Client: How does a binder grip a surface where acidic and basic side chains mingle with small hydrophobic patches? My target is bacterial large ribosomal subunit protein bL9: MKVILIKDVKSFGKAGELVNAKTGYARNFLIPNGLAKEATKENLEIWEKEQAELKRIEAENIKNAKELKETLEKLEVVIKTKTGNGDKLFGSITSQDISDALKKQHKIEIDKRKIELKENIKSLCTLTVPVRVYPEIVATVKVSIEKE

My starting nanobody, numbered sequentially, is: QVQLVESGGGSVQAGGSLRLSCAASGRTFRLLVMAWFRQAPGKERENVAVITSFGGSTYYAESVKGRFTISRDNAKNTVYLQMNSLKPEDTAVYYCAASLRRSSGLIDELYVHYWGQGTQVTVSS

Structure prediction before any mutation:
């Protein structure tokens, strides 16, 4: 029989999922223990509306993330800094520095943890830096480290 | 859009207790997985507690298990973190968080869709 889970059931399903259960398991364990409710016509209609609302919200978030990706991929972040001998930086450029530059130069707030810089930047260069604007959506941002 | 606002932070001596609250705006609260994260100075932000949507299965980081309790009140659009037996190591900014995706355990902050501004908790010796 079909049931809607109210709580997580180890090795079976997550809260909010519609799952098939053996009738004995559902009637003698899941439902009596408050772990699930029967997928009656009424309960299923409510469940379907809730799934549709979640999907609509995530679709809107994905649309907004794709727009942010397009914006980020059209801009350049320029960080001017002092160098030692040659092209070597006096210090290094971190994800925090890129986050700060995005806010200052372009008024875009990106958490430094979404800036997937593998290693701090130690020399003058131009590179593309991945920025994760949504779990499945990554923007590539042009970052130029220039001598002031 | 969901807005999350934390309250209840402050200073307390080791061994003491605090209760954090997070008020959520919007009509989708009961559908959200709610969580508390914390960030100590110089450290990465970590998930300390999760409560699933609806009736709420709960999960905790080992560092807080047995001392912290997450709960939710769907009628008041509020999630709570009761923190007992507090230690100096619990000193951090605590963030309320929400996810649109189902979880069976602690959640990666990559999948957090909404964050609060944070509330400071300071535990002195």
């Amino acid at each position: 029989m079909k049931v809607i889970l109210i709580k997580d059931v180890k090795s079976f399903g997550k809260a909010g999922e519609l799952v098939n259960a053996k009738t004995g398991y559902a009637r003698n364990f899941l439902i009596p223990n408050g772990l699930a409710k029967e997928a009656t016509k009424e309960n299923l209609e409510i469940w379907e509306k809730e799934q549709a609302e979640l999907k609509r919200i995530e679709a809107e978030n994905i649309k907004n993330a794709k727009e942010l990706k397009e914006t980020l991929e059209k801009l350049e972040v320029v960080i001017k800094t002092k160098t030692g001998n040659g092209d070597k930086l006096f210090g290094s450029i971190t994800s925090q520095d890129i986050s700060d530059a995005l806010k200052k130069q372009h008024k875009i707030e990106i958490d430094k943890r979404k800036i997937e810089l593998k290693e701090n930047i130690k020399s003058l260069c131009t590179l593309t830096v991945p920025v994760r604007v949504y779990p499945e959506i990554v923007a590539t941002v042009k970052v130029s480290i220039e001598k002031e | 859009q969901v807005q999350l606002v934390e309250s209840g932070g402050g200073s307390v001596q080791a061994g003491g207790s605090l209760r954090l609250s997070c008020a959520a705006s919007g009509r989708t609260f009961r559908l959200l997985v709610m969580a508390w994260f914390r960030q100590a100075p110089g450290k990465e932000r970590e998930n300390v507690a999760v409560i699933t949507s609806f009736g709420g299965s709960t999960y905790y980081a080992e560092s807080v298990k047995g001392r912290f309790t997450i709960s939710r009140d769907n009628a008041k659009n509020t999630v709570y973190l009761q923190m007992n037996s507090l230690k100096p190591e619990d000193t951090a900014v605590y963030y309320c968080a929400a996810s649109l995706r189902r979880s069976s355990g602690l959640i990666d902050e990559l999948y957090v869709h909404y964050w609060g501004q944070g509330t400071q908790v300071t535990v002195s010796s």

Consultant: It has to match charges and shape together. All structures and outcomes here are computed, with a model's rating of the interface standing in for measurement.

Client: What do L31R, T52N and Y114N do?

Consultant: Binder L31 in CDR1 rests on target E50 and L54. T52 in CDR2 grazes target D8 and A15, and Y114 in CDR3 grazes I57 and N61. The variant ranks far lower, with no reliable pose. Arginine may suit the hydrophobic L54 poorly.

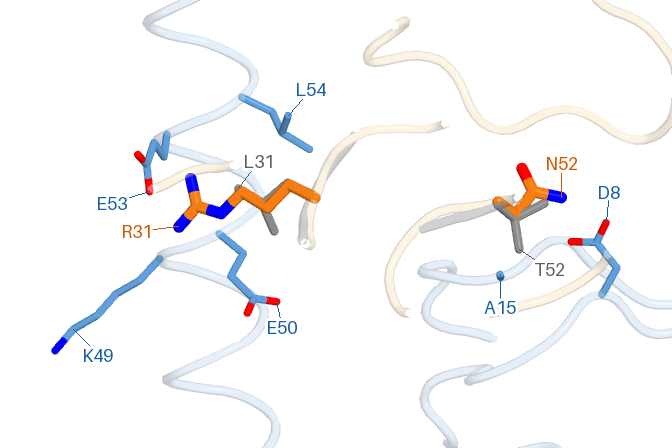
L31R and T52N overlaid on the earlier pose near target D8, A15, E50 and L54, with old side chains gray, new ones orange and target residues blue. Throughout, dashed lines are the polar contacts of just the one model drawn; only those that persist from model to model count as bonds in the text.

Client: And Y59R, L100F and H113Y?

Consultant: Y59 in CDR2 hydrogen-bonds to target D8. In CDR3, L100 contacts target I57, while H113 packs against and hydrogen-bonds to Y134. The modelled interface deteriorates sharply. Placement becomes uncertain, and no single mutation can be blamed.

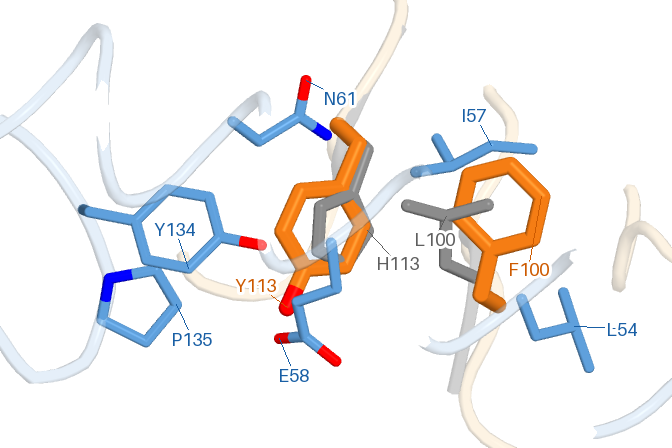
H113Y and L100F overlaid on the earlier pose near target I57 and Y134.

Client: What about R27E with T52W?

Consultant: R27 in CDR1 forms a salt bridge with target E53, though close to R56; T52 skims D8 and A15. This pair is far inferior by the score. E27 finds no stable partner, W52 only brushes D8, and binder R102 loses contacts with K14 and G16. Charge reversal near E53 or crowding by tryptophan could be responsible.

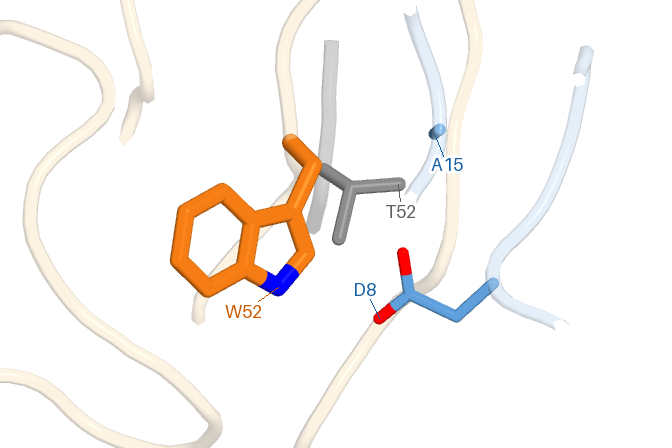
T52W beside target D8 and A15.

Client: Y59E and L110A?

Consultant: Y59 bonds to D8, and L110 in CDR3 lies against target R132 and P135. The predicted effect is strongly negative, leaving no dependable pose. Glutamate may repel D8, while alanine offers less packing surface.

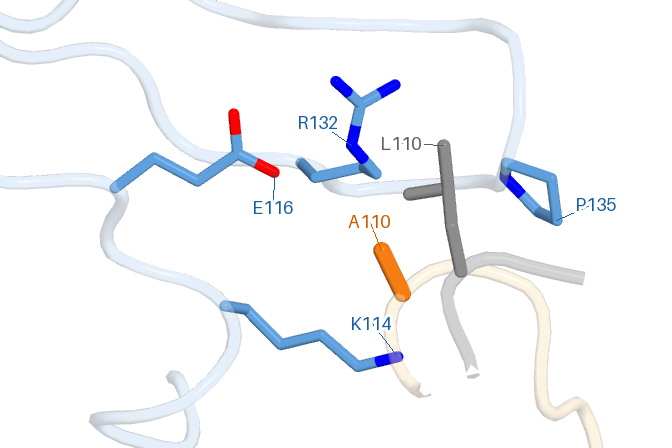
L110A near target R132 and P135.

Client: G55D with L110Y?

Consultant: G55 in CDR2 lightly touches target I6 and K7; L110 meets R132 and P135. The result ranks much lower and has no trustworthy pose. Either position may lack room for the larger residue.

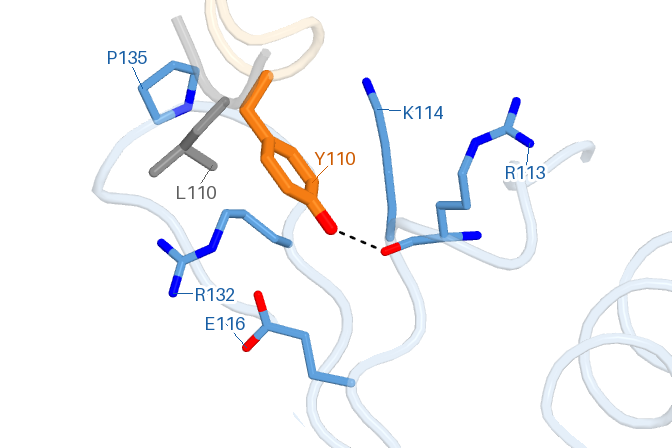
L110Y near target R113, R132 and P135.

Client: How about G55S and S104Y?

Consultant: G55 sits by I6 and K7, and S104 in CDR3 leans on target K14. The modelled interface deteriorates greatly, with no clear placement. Position 55 may need glycine's smallness or backbone freedom.

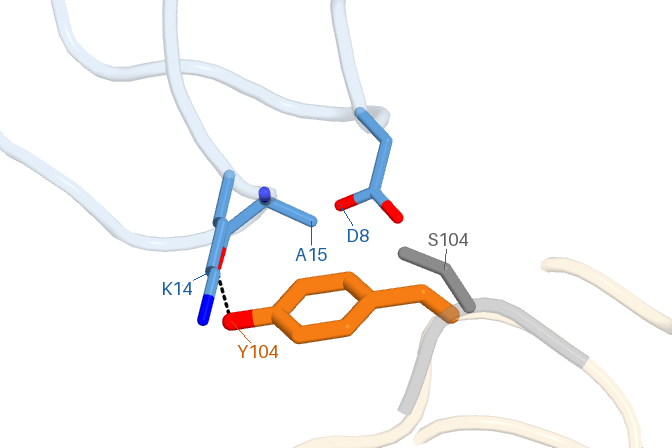
S104Y near target D8, K14 and A15.

Client: Y59W and R102L?

Consultant: Y59 bonds to D8. R102 in CDR3 lies along target K14 and E17, hydrogen-bonding to Q51 and the backbone of A15 and G16. By the score, the variant is far inferior, and its pose is unresolved. Leucine's side chain cannot hydrogen-bond, a plausible cost.

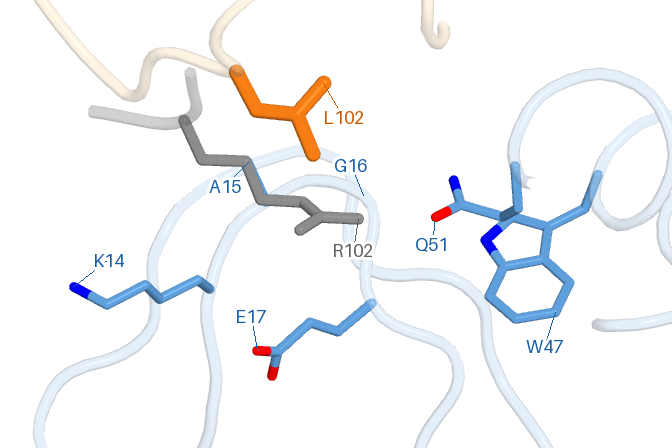
R102L near target K14, A15, G16, E17 and Q51.

Client: What happens with S57T, L100I and Y111I?

Consultant: S57 in CDR2 touches target D8 and bonds to its backbone. L100 contacts I57, and Y111 in CDR3 contacts P135. The ranking is essentially unchanged, so the starting design remains the template. T57 and I111 preserve those contacts, and I100 adds L54 and E58, but R102 loses its bond to Q51. Gains and losses may cancel.

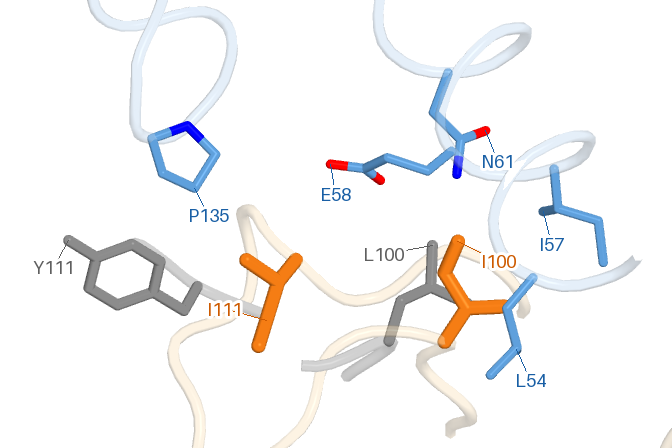
L100I and Y111I near target L54, I57, E58 and P135.

Client: T52H, S103N and S104Y?

Consultant: T52 grazes D8 and A15, S103 in CDR3 grazes D8 and K14, and S104 rests on K14. The predicted effect is heavily negative, without a credible pose. Three enlargements around one target loop may overcrowd it.

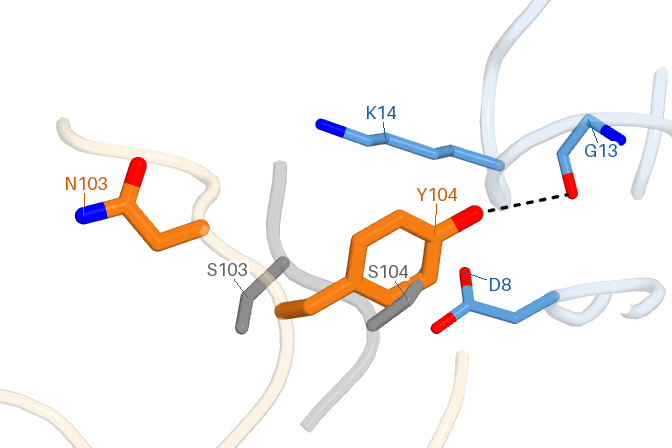
S104Y and S103N near target D8, G13 and K14.

Client: T52V, R101S and E109D?

Consultant: T52 skims D8 and A15. In CDR3, R101 forms salt bridges with target E58 and E136, and E109 forms one with R113, near the like-charged D111. The variant ranks lower. V52 still touches lightly and D109 keeps its bridge, but S101 has no lasting contact, and framework E44 and R45 lose their bridges. Serine is probably too short to reach E58.

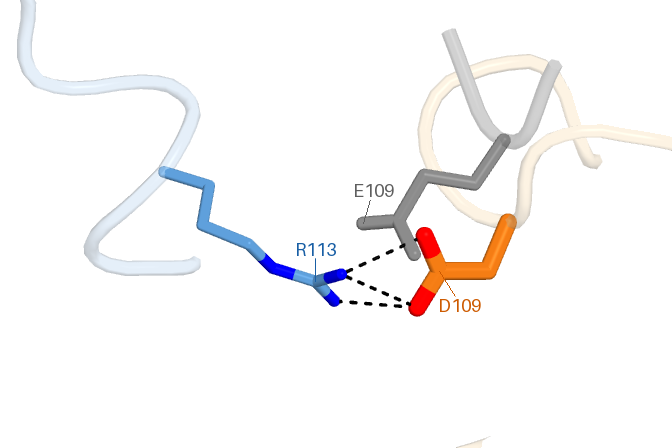
E109D beside target R113.

Client: F54Y together with S104Y?

Consultant: F54 in CDR2 rests on target G16, and S104 on K14. The modelled interface improves, and this becomes the template. Y54 adds packing against I6 and a hydrogen bond to E50. Y104 contacts D8 and K14 and bonds to G13's backbone, while E44 and R45 lose their salt bridges. Tyrosine at 54 plausibly helps by keeping the ring and adding a hydroxyl. Y104's earlier poor showings may reflect its companion mutations.

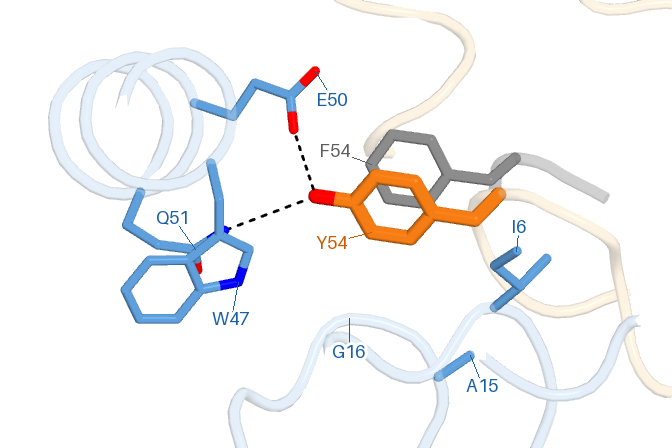
F54Y near target I6, G16 and E50.

Client: On that template, R101Y, Y104S and L110I?

Consultant: R101 bridges to E58 and E136 and touches P135. Y104 contacts D8, K14 and G13, while L110 now only brushes K114 and P135. This round is superior by the score and supplies the new template. Y101 hydrogen-bonds to E58 and packs against it and P135. The restored S104 bonds to D8, and I110 meets R132. Framework Q39 gains a bond to target R113 as E109 loses its bridge. Position 101 seems to need reach and hydrogen bonding more than charge, though the three mutations share the credit.

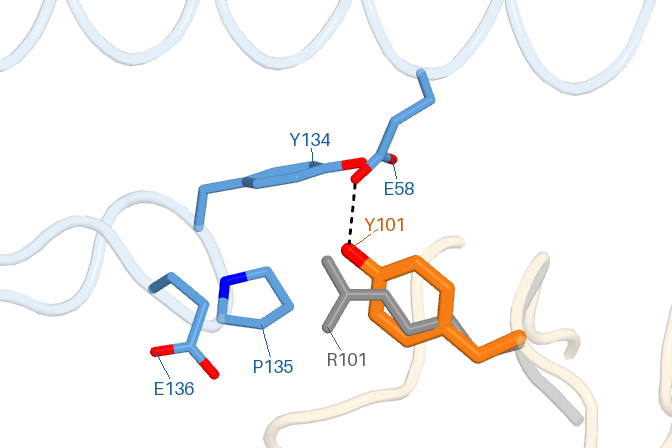
R101Y near target E58, P135 and E136.

Client: T28V, Y54S and R102Y?

Consultant: T28 in CDR1 skims target E53 and I57. Y54 contacts I6, G16 and E50, and R102 bonds to A15, G16 and Q51. The design ranks far below the template, with no convincing pose. Losing the ring at 54 and arginine's hydrogen bonds at 102 likely undermines neighboring anchors.

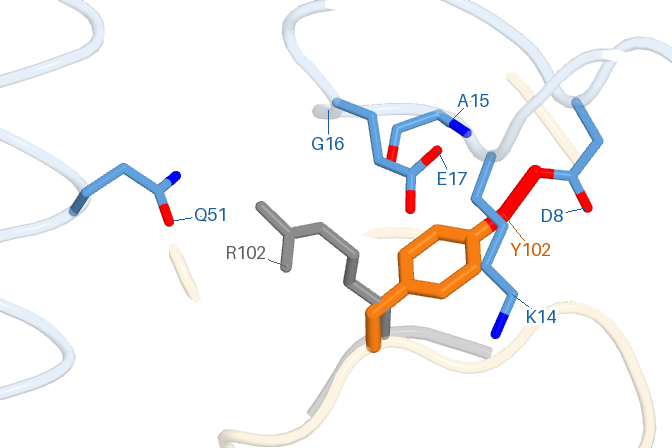
R102Y near target K14, A15, G16, E17 and Q51.

Client: T52S with S103G?

Consultant: T52 grazes D8 and A15, and S103 grazes D8. The predicted effect is strongly negative. Both replacements still touch lightly, but Y54 loses I6 and Q39 loses R113. These modest shifts hardly explain the drop; the original residues may support the loops' shapes.

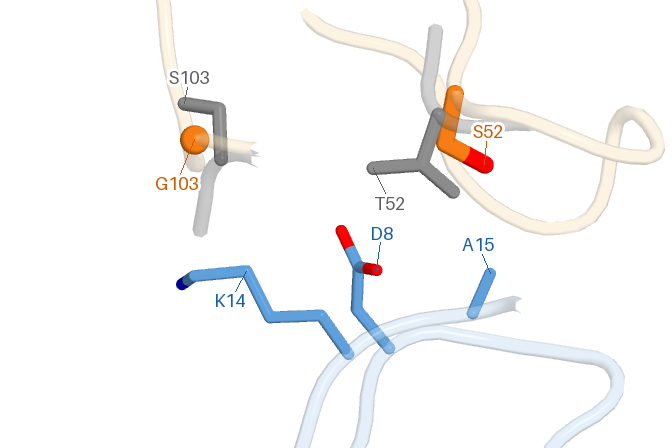
T52S and S103G near target D8, K14 and A15.

Client: R30K and H113R?

Consultant: R30 in CDR1 bridges to target E50, close to K37, and H113 packs against and bonds to Y134. The variant is inferior by the score. K30 keeps the bridge, but the binder's new R113 merely brushes N61; Y101 also loses packing against E58, and S104 its bond to D8. Losing the Y134 contact is a likely cause.

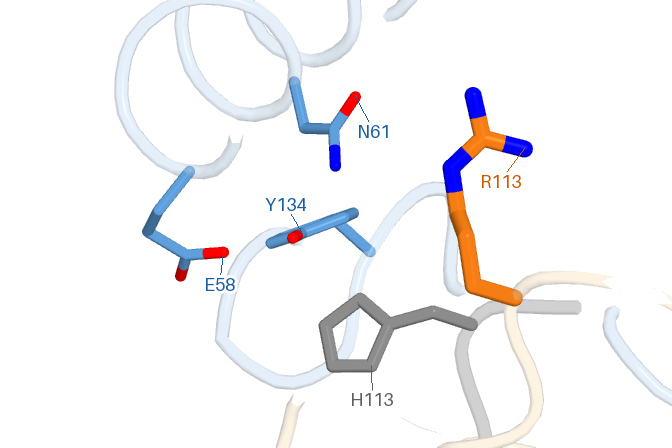
H113R near target E58, N61 and Y134.

Client: Which design comes out best overall?

Consultant: The one carrying F54Y, R101Y and L110I. It ranks far higher than the start, with a confidently predicted interface: QVQLVESGGGSVQAGGSLRLSCAASGRTFRLLVMAWFRQAPGKERENVAVITSYGGSTYYAESVKGRFTISRDNAKNTVYLQMNSLKPEDTAVYYCAASLYRSSGLIDEIYVHYWGQGTQVTVSS

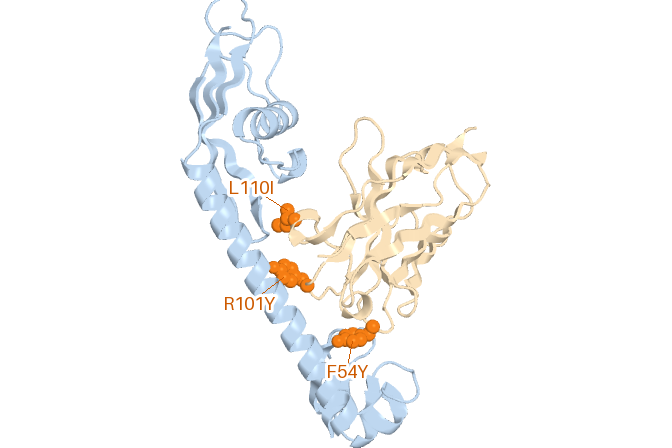
The final complex, target pale blue and binder pale orange, with side chains that differ from the start as orange spheres.

Client: So what does this target want?

Consultant: The predictions favor tyrosines that both pack and hydrogen-bond: binder Y54 at target I6, G16 and E50, and Y101 at E58 and P135. They favor keeping R102 against the K14 to E17 stretch, hydrogen-bonding S57, Y59 and S104 around D8, H113 against Y134, and a positive charge at 30 for E50. Hydrophobic side chains at 31, 100, 110 and 111 cover target L54, I57, R132 and P135.

They argue against replacing T52, G55, Y59, R102 or H113, shortening 54 or 101 to serine, or putting alanine or tyrosine at 110. Since mutations always come in groups here, each of these preferences is an inference.